A protein surface that mixes acidic side chains, exposed loop backbone and aromatic rings poses a mixed chemical problem: a binder has to cover the nonpolar parts while giving the polar groups partners as good as the water they lose. The target here, a NusG-like N-terminal domain-containing protein from Holdemania, presents such a surface to a nanobody (VHH). All structures and binding effects described here are inferred by computation, and none has been measured.

Target sequence: MRWYFVEVEKHHEEDVLELMKSSPFEAFLPKKQRYFKKQVLVTWVERLLFPGTIMITSDFPQAEFTKQFNEWLSQHSDISQWIHLEEKEYFSLQEDERLFLNSLMNEQHVIPISTGFLNEKQLIVESGPLQGLESRIKKIDRHQRTAQVRFQICGQMMLLNLGLIVKQSD

Starting nanobody: QVQLQESGGGLVQAGGSLRLSCAASGSVSSRYKMTWYRQAPGKQREWVATMLKDGKAVYASSVEGRFTLSRDNAKNTVYLQMNSLKPEDTAVYYCNLFQGGGSYWGQGTQVTVSS

In silico complex, binder last:
């Protein structure tokens, strides 16, 4: 099983996801949970993990996926209007990258927010998907409630901002 | 988990008809997507038709109007009625079932259309 990145028009990712329901392809939007507090409003929201992209799950190897997907798009202008249609190869996560990323997600492909505290200036994550992954955290923003986490994506190191609440120390 | 069995392939003359079956067994949900692909010798696999989770069907332009999907939910079976067959429809036909993030394949059934 592979997860292919497909570039789509920004702000139309949900539209593309809906249109993909009428296709032979299985698609989803990876998301992350964020916590926002503004005045008296406390909200939990979901944000796109990779803005401007949609993920497609497939058993096809890269060459076959590329052929199948591009041929299908050529026959479906209702979807192709939102997809950057160039003759190009689509790239999937490597198996270890996919398994790791999927292990952080719930069944809806959403990475939940983590919670932790500082013990002698060291972060200890007590709950959530970042538990045991403190060594991957490069930077914490306590105000924005994010952790900048190192990922390998298509063989390249990336930094993704994931939700983290750092509790007040006693 | 899920096993798929295709049947109904065979030899038929151009203009003839065949009905393919894809029967699913095992832990089959009530909401799955089932797709027919075909592969002719020396060619890449081609999408033919998909039975969507809500029971609607979508077809490749090369087969639309000639092929019809139907589903028997009690038997977890999707049928592909192939009418007005052409020699270019000659291929091994594979069914694929997608449910709960998993993908499952049958072994294929040969369809041969003689001119």
């Amino acid at each position: 099983m592979r997860w292919y990145f497909v570039e789509v028009e920004k702000h139309h990712e949900e539209d593309v996801l809906e249109l993909m329901k009428s296709s032979p392809f299985e698609a989803f939007l990876p998301k992350k949970q964020r916590y926002f507090k503004k005045q008296v409003l406390v909200t939990w929201v979901e944000r796109l993990l990779f803005p401007g992209t949609i993920m497609i799950t497939s058993d096809f190897p890269q060459a076959e996926f590329t052929k199948q997907f591009n041929e299908w798009l050529s026959q479906h202008s209702d979807i192709s209007q939102w997809i950057h249609l160039e003759e190009k190869e689509y790239f999937s996560l490597q198996e270890d990258e996919r398994l790791f990323l999927n292990s952080l997600m719930n069944e809806q492909h959403v990475i939940p927010i983590s919670t932790g505290f500082l013990n002698e200036k060291q972060l200890i994550v007590e709950s959530g998907p970042l538990q045991g992954l403190e060594s991957r955290i490069k930077k914490i923003d306590r105000h924005q409630r994010t952790a900048q986490v190192r990922f390998q994506i298509c063989g390249q190191m990336m930094l993704l901002n994931l939700g983290l609440i750092v509790k007040q120390s006693d | 988990q899920v096993q798929l069995q295709e049947s109904g392939g065979g030899l038929v003359q151009a203009g003839g008809s065949l009905r393919l079956s894809c029967a699913a067994s095992g832990s089959v949900s009530s909401r799955y997507k089932m797709t027919w692909y075909r592969q002719a010798p020396g060619k890449q696999r081609e999408w033919v038709a998909t039975m969507l989770k809500d029971g609607k069907a979508v077809y490749a332009s090369s087969v639309e109007g000639r092929f019809t999907l139907s589903r028997d939910n009690a038997k977890n079976t999707v049928y592909l009625q192939m009418n007005s067959l052409k020699p270019e429809d000659t291929a091994v036909y594979y069914c694929n079932l997608f449910q709960g993030g998993g993908s499952y394949w049958g072994q294929g059934t040969q369809v041969t259309v003689s001119s």

Residues are numbered sequentially along each chain, without an antibody numbering scheme. At the outset, the binder's CDR1 and CDR2 meet the target's S22 to E26 stretch, CDR3 reaches target M1, E26 and D59, and the framework lies against target F60, E64 and W72. Every substitution is made in the binder, and each trial modifies the incumbent, the best design so far.

Trial 1. Does the T50->S variant hold on to the target more tightly?

Prediction: Seemingly not; its grip loosens greatly. In CDR2, T50 rests against target P24, whereas the serine variant yields no reliable model of the complex. Serine keeps the hydroxyl but lacks the methyl group, which suggests that this small nonpolar contact with the proline ring matters. The starting design remains the incumbent.

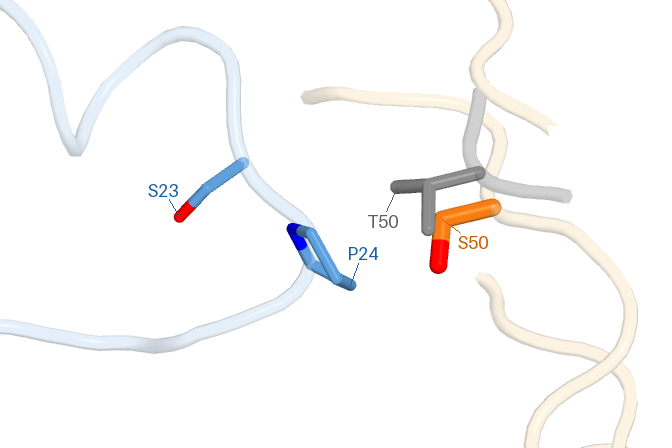
T50->S beside target S23 and P24, with the old side chain in gray, the new one in orange and target residues in blue. Dashes in these pictures mark polar contacts in a single prediction; the text follows the consensus of the predictions, so the two can differ.

Trial 2. Would K53->R/V58->T strengthen how the binder grips the target?

Prediction: Yes, it strengthens binding, and both CDR2 substitutions are carried forward. R53 keeps the salt bridge that lysine made with target E26, and T58, like valine, only grazes target S22. Arginine offers a broader charged group and threonine adds a hydroxyl, but the contacts show no clear cause, and neither substitution can be credited alone.

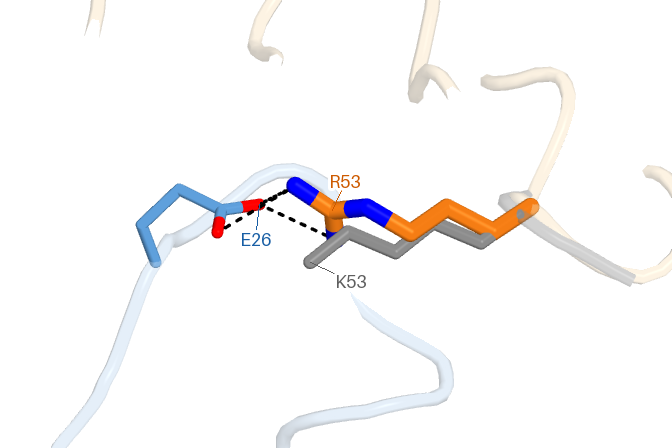
K53->R with target E26.

Trial 3. Is the G101->S variant the better binder here?

Prediction: No, it is worse, so G101 stays. This CDR3 position has only a marginal contact with target M1 before and after, which does not explain the loss. Glycine may permit a loop shape that serine finds harder to adopt.

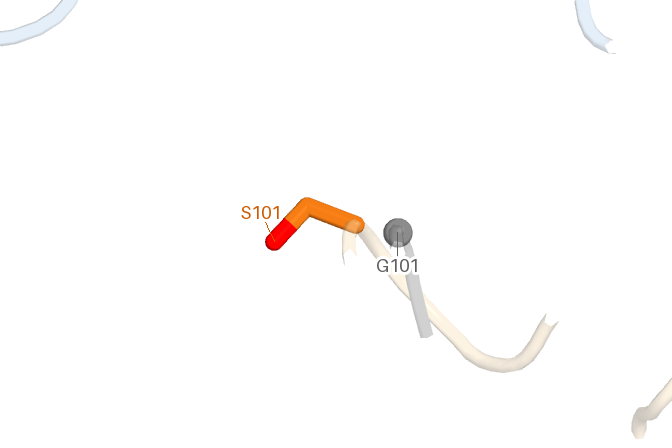
G101->S, with no target residue near enough to be drawn.

Trial 4. Should the F98->R variant be considered a downgrade from the incumbent?

Prediction: No, it is an upgrade and becomes the incumbent. In CDR3, F98 lies against target E26. Arginine preserves that contact and adds hydrogen bonds to target T57, including its backbone. A flexible, positive side chain may suit this acidic neighborhood better than an aromatic ring, though the new bonds need not be the cause.

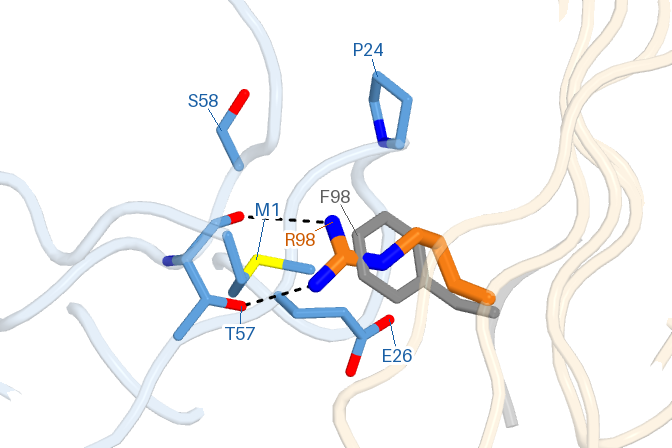
F98->R among target M1, P24, E26, T57 and S58.

Trial 5. What does K33->T do to affinity for the target?

Prediction: It lowers it sharply, and K33 is kept. This CDR1 lysine hydrogen-bonds to the backbone of target S23 and F25, lies against P24 and forms a salt bridge with E26. With threonine, no dependable binding arrangement emerges. A short, neutral side chain presumably cannot replace an ammonium group that serves backbone carbonyls and a carboxylate at once.

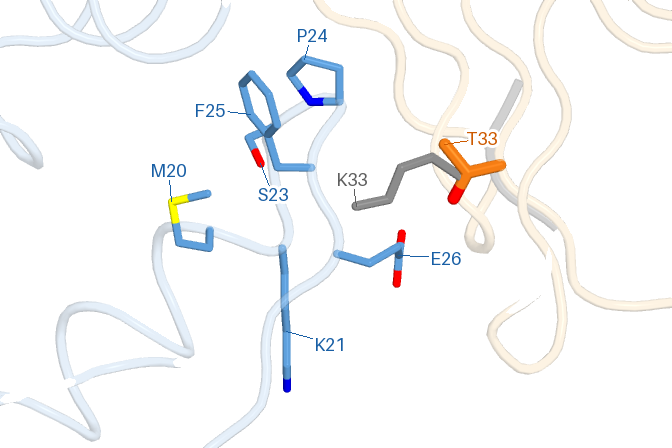
K33->T laid onto the earlier design's pose, near target M20, K21 and S23 to E26.

Trial 6. What happens to binding if we go with K33->Y?

Prediction: Binding gets much weaker, and the incumbent stands. The variant cannot be placed on the target with confidence. Tyrosine has reach and a hydroxyl, but its rigid, uncharged ring seems a poor replacement for lysine's bonds to the target loop and E26.

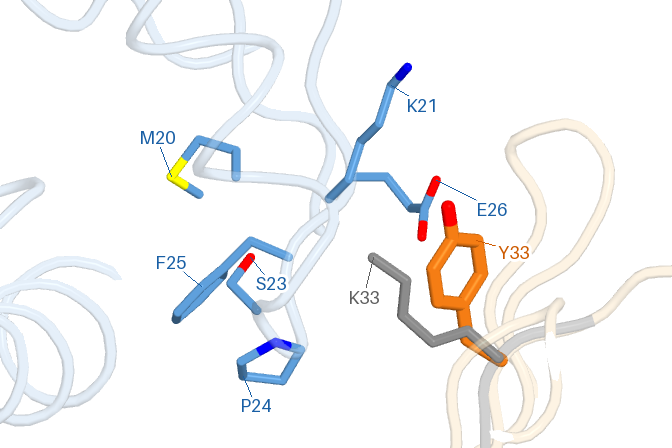
K33->Y superimposed on the earlier design's pose, near target M20, K21 and S23 to E26.

Trial 7. Does the L52->I variant hold on to the target more tightly?

Prediction: Seemingly not; its grip stays similar, so leucine remains. In CDR2, L52 leans on target S22, while isoleucine merely brushes target K21. Meanwhile, binder K33 gains a hydrogen bond to the backbone of target M20. The lost packing and the new bond may roughly cancel.

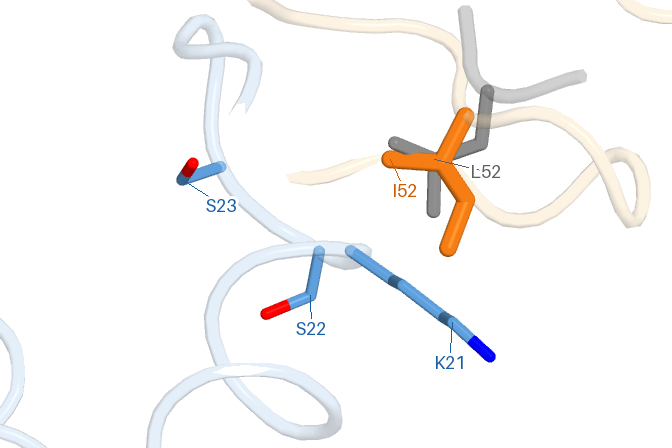
L52->I beside target K21, S22 and S23.

Trial 8. Would T35->I/R98->Y strengthen how the binder grips the target?

Prediction: No, it weakens the grip severely, and neither substitution is retained. In the incumbent, T35 of CDR1 touches target P24, and R98 contacts target E26 and T57. The variant has no trustworthy bound structure. Isoleucine might crowd the proline, or tyrosine might fit badly beside the glutamate, but this trial cannot separate the two.

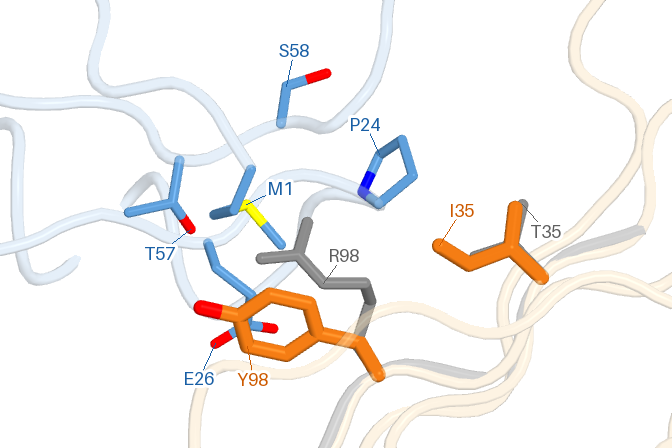
T35->I/R98->Y laid onto the earlier design's pose, with target M1, P24, E26, T57 and S58.

Trial 9. Is the K33->L variant the better binder here?

Prediction: No, it is far worse, and lysine stays. No convincing complex is obtained. Leucine can mimic the hydrocarbon stem that K33 lays against target P24, but it offers nothing to the backbone of target S23 and F25 or to the charge of E26.

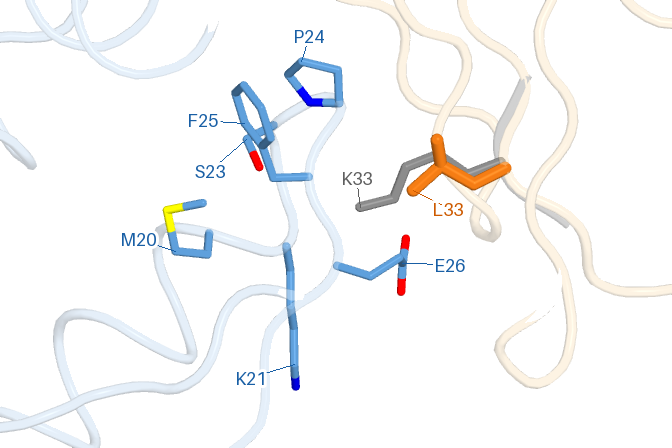
K33->L superimposed on the earlier design's pose, near target M20, K21 and S23 to E26.

Trial 10. Should the L52->A variant be considered a downgrade from the incumbent?

Prediction: No, it is an upgrade, and A52 is carried forward. Leucine's packing against target S22 gives way to glancing contact with K21 and S22, yet neighboring binder residues gain. K33 hydrogen-bonds to the backbone of target M20 and packs against E26, while T50 reaches target S23. Less bulk may let the surfaces settle closer. The M20 bond alone is an unlikely explanation, since isoleucine also allows it without a predicted gain.

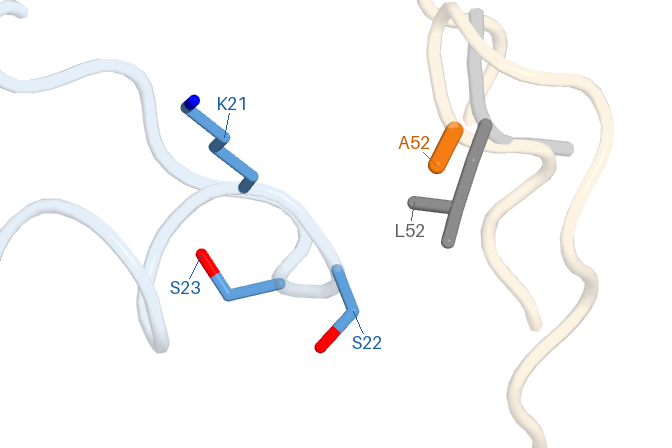
L52->A beside target K21, S22 and S23.

Trial 11. With A52 in place, what does K33->L do to affinity for the target?

Prediction: It lowers it, so K33 is retained. This time the complex can be modelled, and leucine still packs against target P24 and E26. Gone are the salt bridge with E26 and the hydrogen bonds to the backbone of target M20, K21, S23 and F25. Because the packing survives, the loss points to lysine's charged tip.

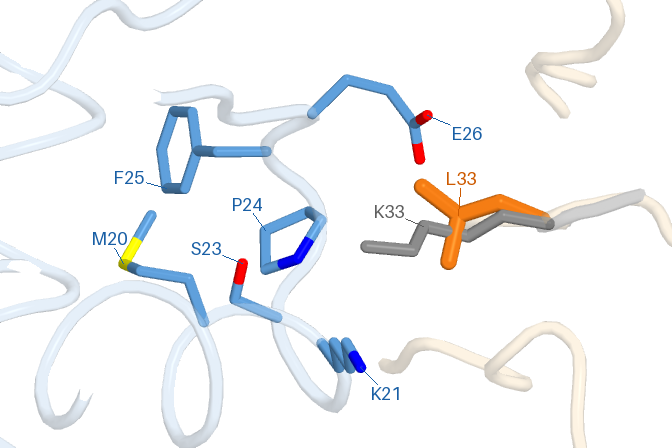
K33->L among target M20, K21 and S23 to E26.

Trial 12. What happens to binding if we go with K33->H?

Prediction: Binding gets much weaker, leaving the incumbent unchanged. Lysine's network with the target backbone and E26 gives way to an uncertain placement of the whole binder. Histidine can donate hydrogen bonds, but it is shorter and mostly neutral at physiological pH, so polarity alone appears insufficient.

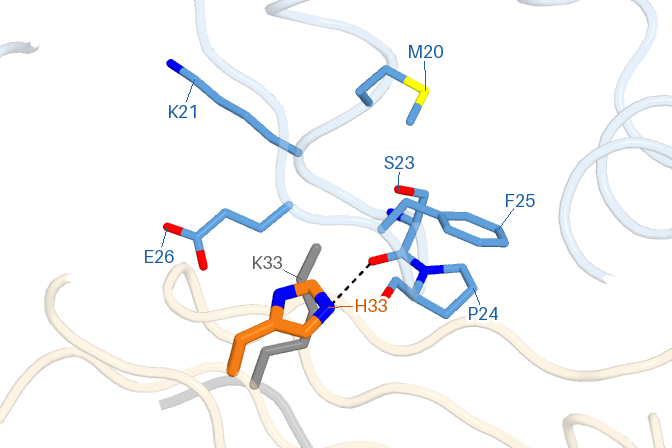
K33->H laid onto the earlier design's pose, near target M20, K21 and S23 to E26.

Trial 13. Does the T50->L variant hold on to the target more tightly?

Prediction: Seemingly not; its grip loosens greatly, and T50 stays. Leucine touches target S23 and P24 just as threonine does, but backbone hydrogen bonds disappear nearby: binder K33 to target M20, and binder T58 to target S22. The larger side chain may prop the surfaces apart. Since serine also fares badly, this position appears to need threonine's size and shape.

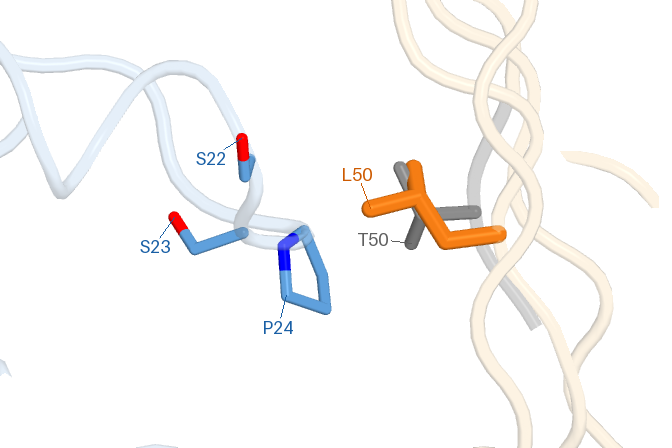
T50->L beside target S22, S23 and P24.

Trial 14. Would S103->L strengthen how the binder grips the target?

Prediction: No, binding stays roughly where it was, and serine is kept. In CDR3, S103 hydrogen-bonds to target D59. Leucine gives up that bond and instead lies against target M1, S58 and D59, apparently an even exchange of a polar contact for broader packing.

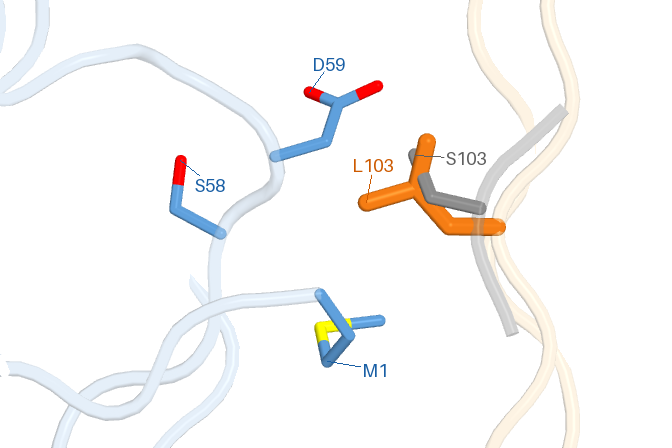
S103->L with target M1, S58 and D59.

Trial 15. Is the R98->I variant the better binder here?

Prediction: No, it is comparable, and R98 remains. Isoleucine keeps the contact with target E26 but loses arginine's contact with M1 and hydrogen bonds to T57, while binder K33 stops packing against E26. The contacts do not explain why this costs so little. Neither the charge nor the T57 bonds seem essential, so the gain in trial 4 may owe something to removing the aromatic ring.

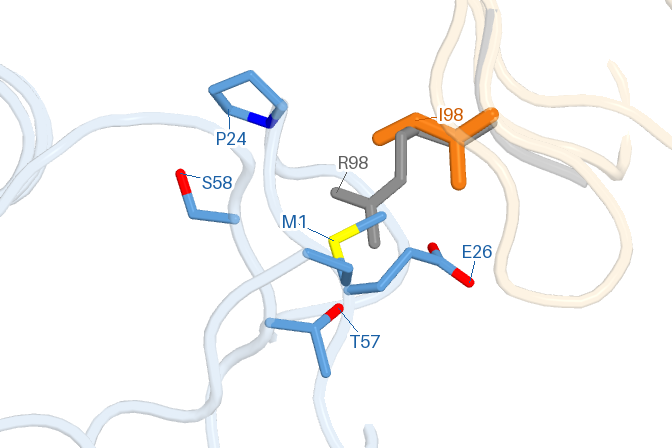
R98->I among target M1, P24, E26, T57 and S58.

Trial 16. Should the A52->E variant be considered a downgrade from the incumbent?

Prediction: Yes, a large downgrade, and alanine stays. A52 sits lightly against target K21 and S22, whereas the glutamate variant finds no credible docking position. Although target K21 is positive, glutamate probably brings unwelcome bulk and negative charge close to backbone carbonyls, and it might compete for binder K33.

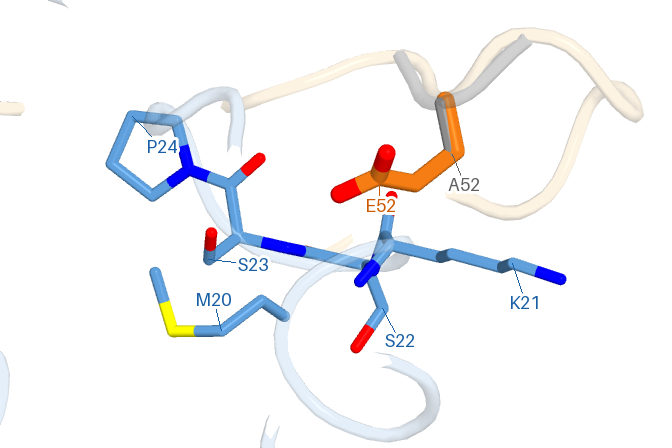
A52->E superimposed on the earlier design's pose, near target M20 to P24.

The best design overall comes from trial 10 and carries L52->A/K53->R/V58->T/F98->R. Its interface is modelled with confidence, and it is predicted to bind far better than the starting nanobody.

Final nanobody: QVQLQESGGGLVQAGGSLRLSCAASGSVSSRYKMTWYRQAPGKQREWVATMARDGKATYASSVEGRFTLSRDNAKNTVYLQMNSLKPEDTAVYYCNLRQGGGSYWGQGTQVTVSS

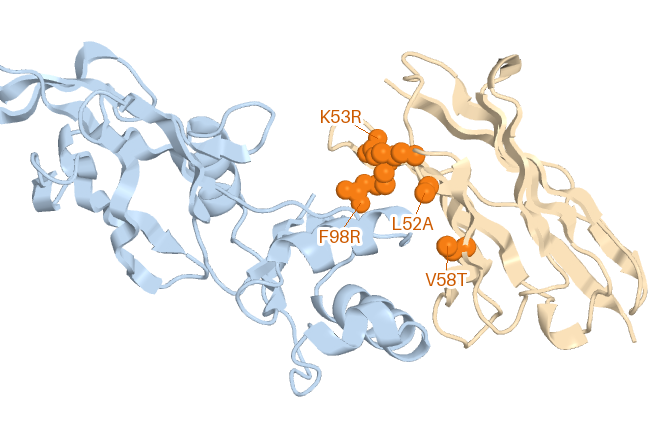
The whole final complex, with the target in pale blue, the binder in pale orange and side chains that differ from the start as orange spheres.

The predictions favor a binder that fits closely around the target's M20 to E26 stretch. At binder position 33 they call for lysine, whose long, positive side chain reaches both the backbone and E26; threonine, tyrosine, leucine and histidine all do worse. Position 50 favors threonine against target P24, with neither serine nor leucine tolerated. Position 52 does best with a small, neutral alanine, and glutamate should be avoided there. R53, paired with target E26, and T58, bonded to the backbone of target S22, are favored as a pair.

CDR3 appears more permissive. Position 98 accepts arginine or isoleucine, with arginine favored over phenylalanine, and position 103 accepts serine or leucine, although position 101 prefers glycine to serine. The T35->I/R98->Y combination is best avoided. The framework completes the modelled interface, with binder Y37 and W105 against target F60, W47 against target P24, W72 and H76, and R45 paired with target E64, but no trial tests alternatives at those positions.